A minibinder against an SDR family oxidoreductase from Pantoea

Let's begin with a leucine. It sits on a helix of our target, and both ends of the binder gather around it. The target is an SDR family oxidoreductase from Pantoea, possibly just one domain of it, and the binder is a 72-residue miniprotein. Every structure and every effect on binding that follows is predicted by computation, and none is measured in a laboratory.

Here is the target: MTKRGISVSAQTLKGKVALITGGGTGLSLAGAKHLAEEGAFVYIAGRRQNVLDEAIKQTGPNAHTIVADVSHKKEMVMVASVIQQEKGNLDIIFPHAGQDQR

And here is the starting design: INPDDYYVIIYEARFKDGTIITVLAPEKKPKVRGMSDDDIIKLGYDILRMFLPDSFVEQIKTLTFRIKPFNQ

Predicted structure:
Amino acid sequence: MTKRGISVSAQTLKGKVALITGGGTGLSLAGAKHLAEEGAFVYIAGRRQNVLDEAIKQTGPNAHTIVADVSHKKEMVMVASVIQQEKGNLDIIFPHAGQDQR
Amino acid sequence: INPDDYYVIIYEARFKDGTIITVLAPEKKPKVRGMSDDDIIKLGYDILRMFLPDSFVEQIKTLTFRIKPFNQ
Repeated sequence: MTKRGISVSAQTLKGKVALITGGGTGLSLAGAKHLAEEGAFVYIAGRRQNVLDEAIKQTGPNAHTIVADVSHKKEMVMVASVIQQEKGNLDIIFPHAGQDQR
Repeated sequence: INPDDYYVIIYEARFKDGTIITVLAPEKKPKVRGMSDDDIIKLGYDILRMFLPDSFVEQIKTLTFRIKPFNQ
């Protein structure tokens, strides 16, 4: 949700599909929440299902999870490909900020 | 992790076939302040190569960026 009423017509990302690869914690979770609030359909990728399950509770119904080892390019290319197959597009990539990916 | 320590670099990759992919890359503010435009563009290509086959990355027509604070 935006502050100050500037975005009374939220959903500026409606129809957009996003992939977030930080495992649903920290900056990645904050990004997922924001993108979902703006109307994007969000995939949250990470290694551990229990962490992703907690992230989805906070992100809401526009989010899905994908268990993948985001440190491996072949898995990330496959994840991006699956999203394109399921949704017809992949518009937004939010890579992990970068230390440890839990 | 403190979001106030981060910018987000917003890349727009435009492909020869008209496809557009946006990358939202958080980076620490001091690191970004030390980067040239060429450094920032190189980072964008490095990120895209983590998610896309090299053949797709070779189809990028333009890669541009803008920067804003992460703190929403």

Our leucine is target L27, and binder I1, P3, Y6, P26 and F70 all lean on it. Nearby, the binder's second strand pairs with the target strand carrying I92, I93 and F94. Farther along, the binder's second helix and the residues after it meet the target helix carrying K73, M76 and V77. Each new design is built on the current lead and compared with it, and the starting design holds that place as we begin.

When I21->A is introduced into the current lead, predicted binding declines sharply. Binder I21 sits on the second strand, resting against target I93. With alanine there, the model cannot place the binder with any confidence. I infer that a methyl group is too small to supply the hydrophobic contact that steadies the paired strands.

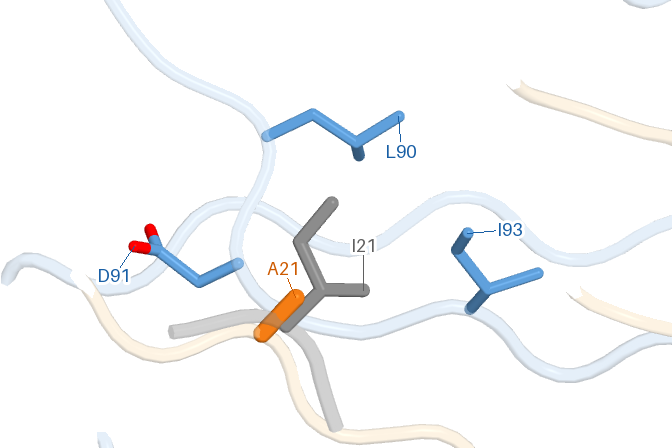
I21->A near target L90, D91 and I93, with the old side chain in gray, the new one in orange and target residues in blue. Only one of the repeated predictions is pictured each time, with dashes for its possible hydrogen bonds; only those that persist from model to model count as bonds in the text.

It seems from the prediction that the D54->G variant binds less strongly than the current lead. Binder D54, on the third helix, forms a salt bridge with target K73, whereas glycine makes no lasting contact. Losing the charge pair is a likely cause, though glycine may also loosen the helix.

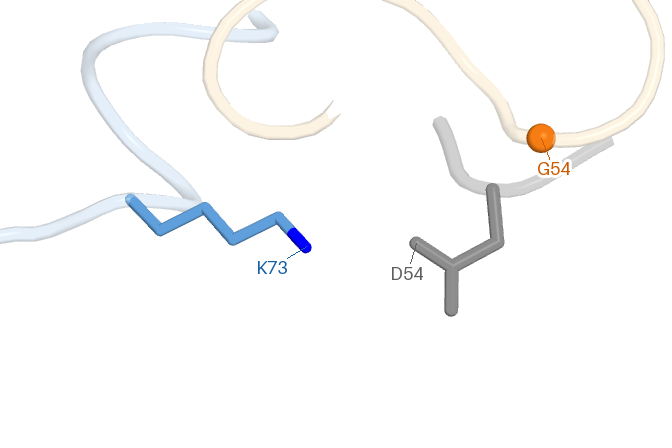
D54->G beside target K73.

For this binder, P26->Y is predicted to hinder binding severely. Binder P26, on the second strand, lies against target L27 and F94. Tyrosine keeps both neighbors and reaches target A97 as well, so the contacts alone don't explain the drop. Perhaps proline's compact ring and restricted backbone suit this spot.

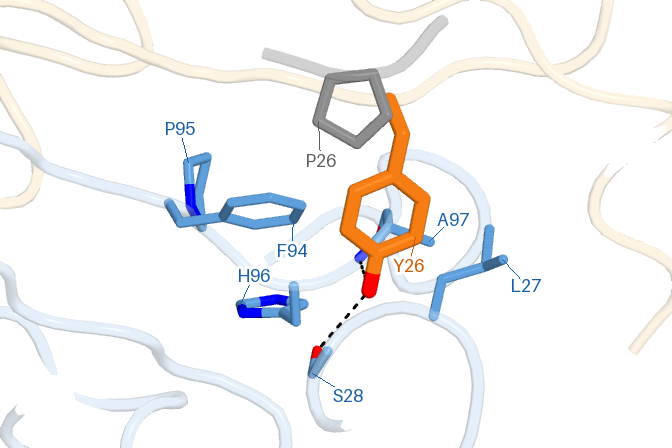
P26->Y among target L27, F94, P95 and A97.

When F51->K and F70->M enter together, computed binding falls steeply. Binder F51, on the second helix, nestles among target L19, T21, M76, I93 and P95, while binder F70, in a loop, covers target L27, A30 and F94. Without those rings, no reliable placement emerges. A charged lysine in a largely hydrophobic patch is an obvious suspect, but we cannot separate the two changes.

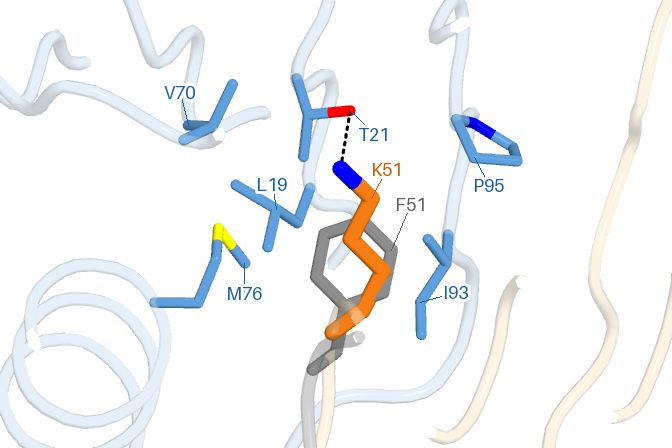
F51->K near target L19, T21, M76, I93 and P95.

It seems that the P3->M variant binds more strongly than the current lead, as modelled. In the binder's opening loop, proline touches target L27, whereas methionine reaches target A30 on the same helix. A longer, flexible nonpolar side chain plausibly fits this surface better. This design becomes the current lead, and M3 travels with us.

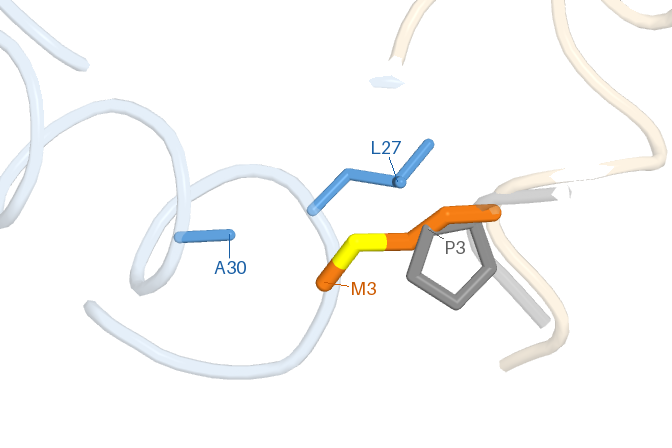
P3->M beside target L27 and A30.

For this binder, I21->R is expected to hurt binding badly. The isoleucine's contact with target I93 disappears, and arginine only grazes target L90 and D91. Even with an aspartate nearby, no salt bridge appears. Taken with the alanine result, this suggests that the position needs nonpolar bulk close to the backbone.

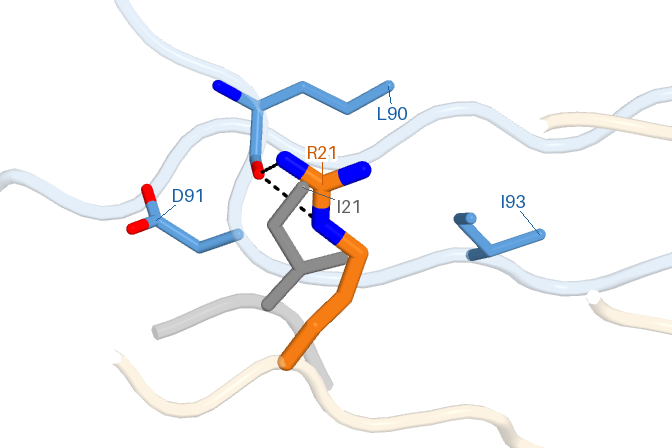
I21->R near target L90, D91 and I93.

When T22->W goes into the current lead, predicted binding holds steady. Binder T22 makes backbone hydrogen bonds with target D91 and I93. Tryptophan preserves them and adds side-chain contact with target K16, D91 and I92, to no evident benefit. The backbone appears to do the work here, and we keep threonine.

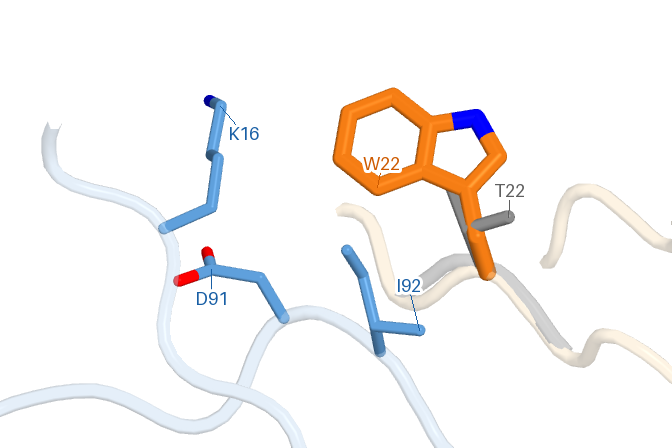
T22->W alongside target K16, D91 and I92.

It seems from the model that the variant with K68->R and F70->L binds far less strongly than the current lead. Binder position 68, on the third strand, has no lasting target contact as either residue. At position 70, leucine merely brushes target L27, where phenylalanine covers L27, A30 and F94. Binder M3 also loses target A30. I suspect the missing aromatic ring, although F70 is not changed alone.

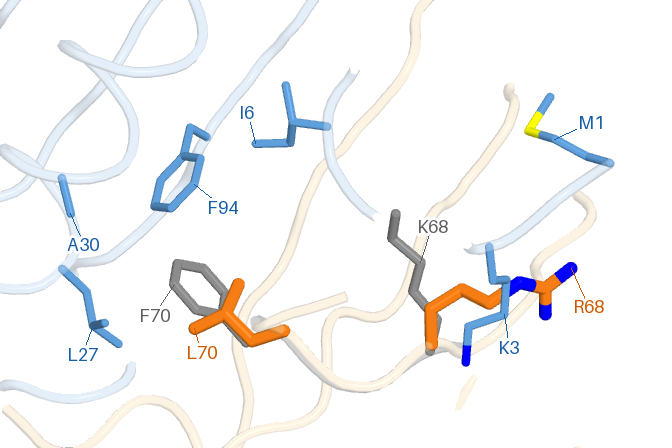
K68->R and F70->L, with target residues including L27, A30 and F94.

For this binder, pairing I1->F with I21->T is predicted to hinder binding greatly. At the binder's tip, phenylalanine keeps target L27 and adds G26. Threonine still touches target I93, but binder M3 comes away from target A30. A smaller, more polar residue at position 21 would fit the earlier losses there, yet either change could be responsible.

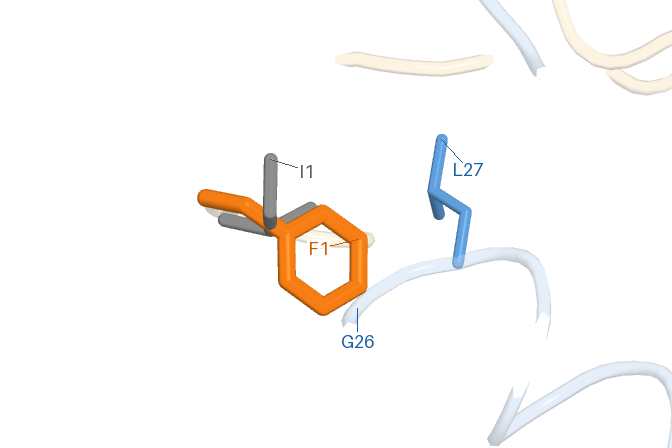
I1->F beside target G26 and L27.

When Q72->T is introduced, computed binding stays about the same. This is the binder's C-terminal residue, and neither glutamine nor threonine stays in touch with the target, which probably explains the indifference. The current lead stands.

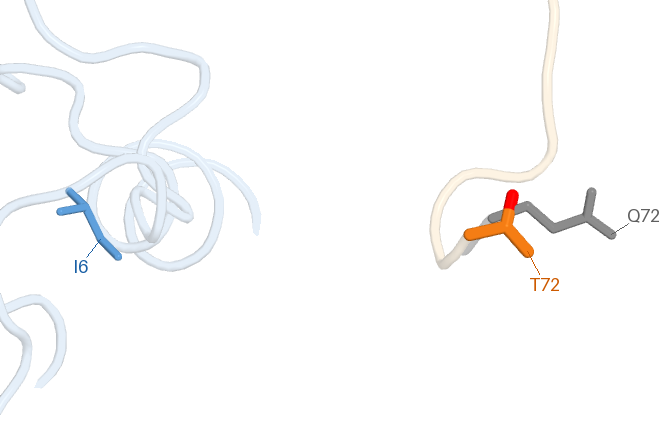
Q72->T, shown with target I6.

It seems that the M50->F variant binds more strongly than the current lead, according to the prediction. On the binder's second helix, methionine touches target Q99. Phenylalanine instead settles against target V70, S71, H72, K73 and M76, and binder P26 gains target A97. The broad ring probably fills a patch that methionine leaves uncovered, right next door to binder F51. We carry F50 forward in the new lead.

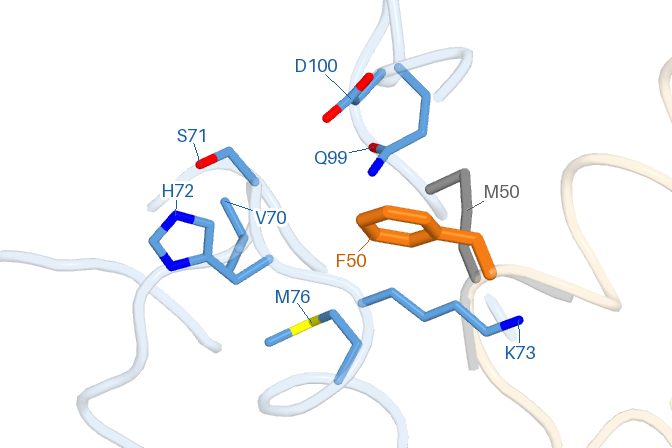
M50->F among target V70, S71, H72, K73, M76 and Q99.

For this binder, I1->P together with F56->R is predicted to help binding. Proline retains the contact with target L27 and adds G26, while binder F50 now reaches target Q99 too. Binder position 56, on the third helix, makes no lasting target contact before or after. Proline may sit neatly at the tip, or arginine may suit a position away from the interface; this design cannot tell us which. Both join the current lead.

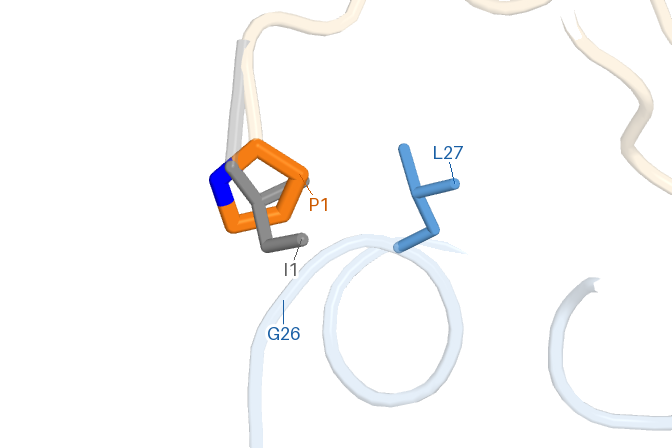
I1->P beside target G26 and L27.

When L24->I and D46->N are introduced, modelled binding is essentially unchanged. On the binder's second strand, isoleucine keeps leucine's contacts with target I92 and F94 and its backbone hydrogen bond to I93, but gives up target L35. Binder P26 also loses target A97. On the second helix, position 46 only skims target D100, charged or not. The strand pairing survives, which may be why the pair is tolerated. We adopt neither change.

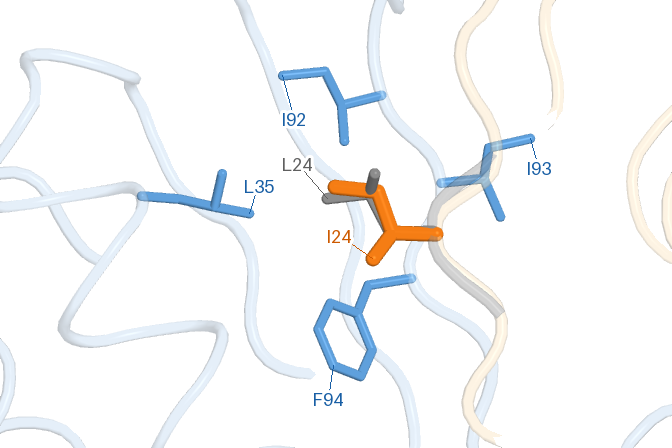
L24->I among target L35, I92, I93 and F94.

It seems that the variant with V23->I and L43->A has about the same predicted binding as the current lead. On the binder's second strand, isoleucine meets target P95 just as valine does. On the second helix, alanine gives up leucine's contact with target D100. A leucine against a charged aspartate probably offers little to begin with. The lead stays as it is.

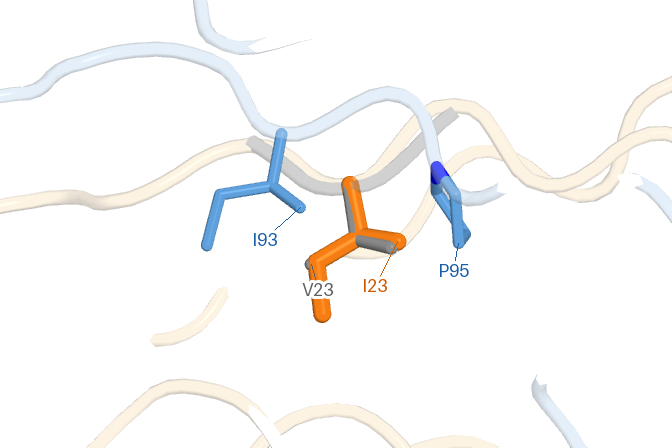
V23->I near target I93 and P95.

For this binder, combining Y6->P with P26->K is expected to weaken binding greatly. On the binder's first strand, proline loses tyrosine's contact with target L27. Lysine at position 26 keeps target L27 and F94 but loses A97. Meanwhile, binder P1 leaves target G26 and L27, and binder M3 leaves L27 too. Proline may distort the strand and displace the opening loop, or lysine may be unwelcome on this nonpolar surface. The two effects are entangled.

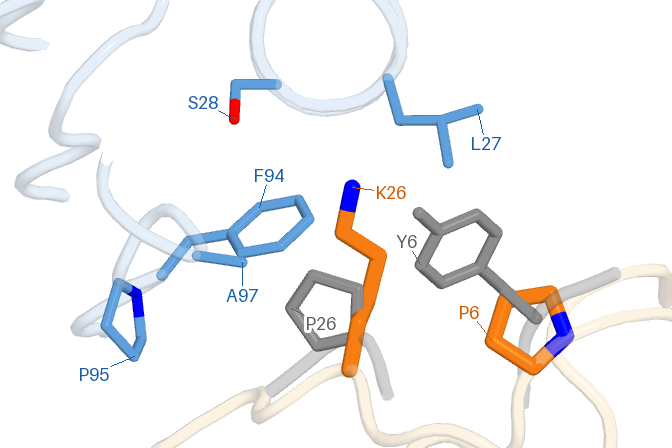
Y6->P and P26->K, with target residues including L27, F94 and A97.

When P1->T and A25->F are introduced, predicted binding holds roughly level. Threonine at the binder's tip keeps target L27 but lets go of G26. On the second strand, phenylalanine lies against target P95, which alanine only grazes, but binder I47 loses its own contact with that proline. One contact may simply be replacing another, and neither change is kept.

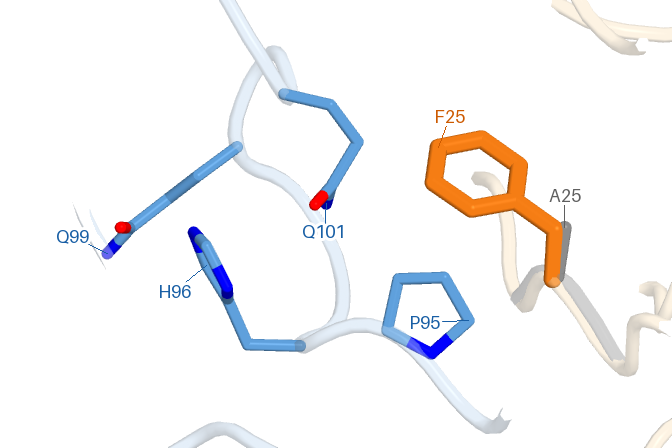
A25->F near target P95, H96, Q99 and Q101.

So the best design overall carries I1->P, P3->M, M50->F and F56->R. It is predicted to bind far better than the starting design, and its interface is modelled with confidence.

Here is its sequence: PNMDDYYVIIYEARFKDGTIITVLAPEKKPKVRGMSDDDIIKLGYDILRFFLPDSRVEQIKTLTFRIKPFNQ

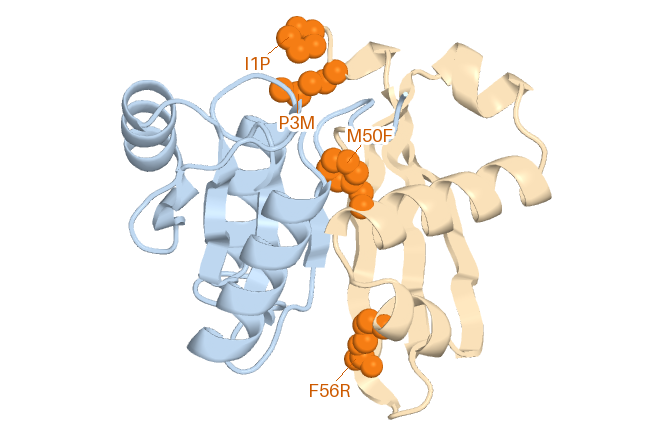
The whole final complex, with the target in pale blue, the binder in pale orange and the side chains that differ from the start as orange spheres.

What, then, does this target want? The predictions favor a paired strand with hydrophobic support on either side. Binder positions 22 and 24 supply backbone hydrogen bonds to target D91 and I93, with some freedom in their side chains. Position 21 is much stricter: keep isoleucine against target I93, and avoid very small or charged replacements.

On the binder's second helix, the predictions favor phenylalanine at position 50, against target V70 through K73 and M76. They also support keeping F51 in its hydrophobic patch, though that evidence comes from a paired change. Aspartate is preferred to glycine at binder position 54, even though its salt bridge with target K73 is not evident in the final model.

And that brings us back to our leucine. Around target L27, A30 and F94, the predictions favor methionine at binder position 3 and proline at 26, and, with the same caution about paired changes, aromatic rings at 6 and 70. Binder P1 and R56 earn their place only as a pair. Avoid stripping nonpolar cover from this surface or putting charge into the hydrophobic patches, and don't add bulk just to touch more of the target: tryptophan at binder position 22 brings no predicted gain, and tyrosine at 26 brings a large predicted loss.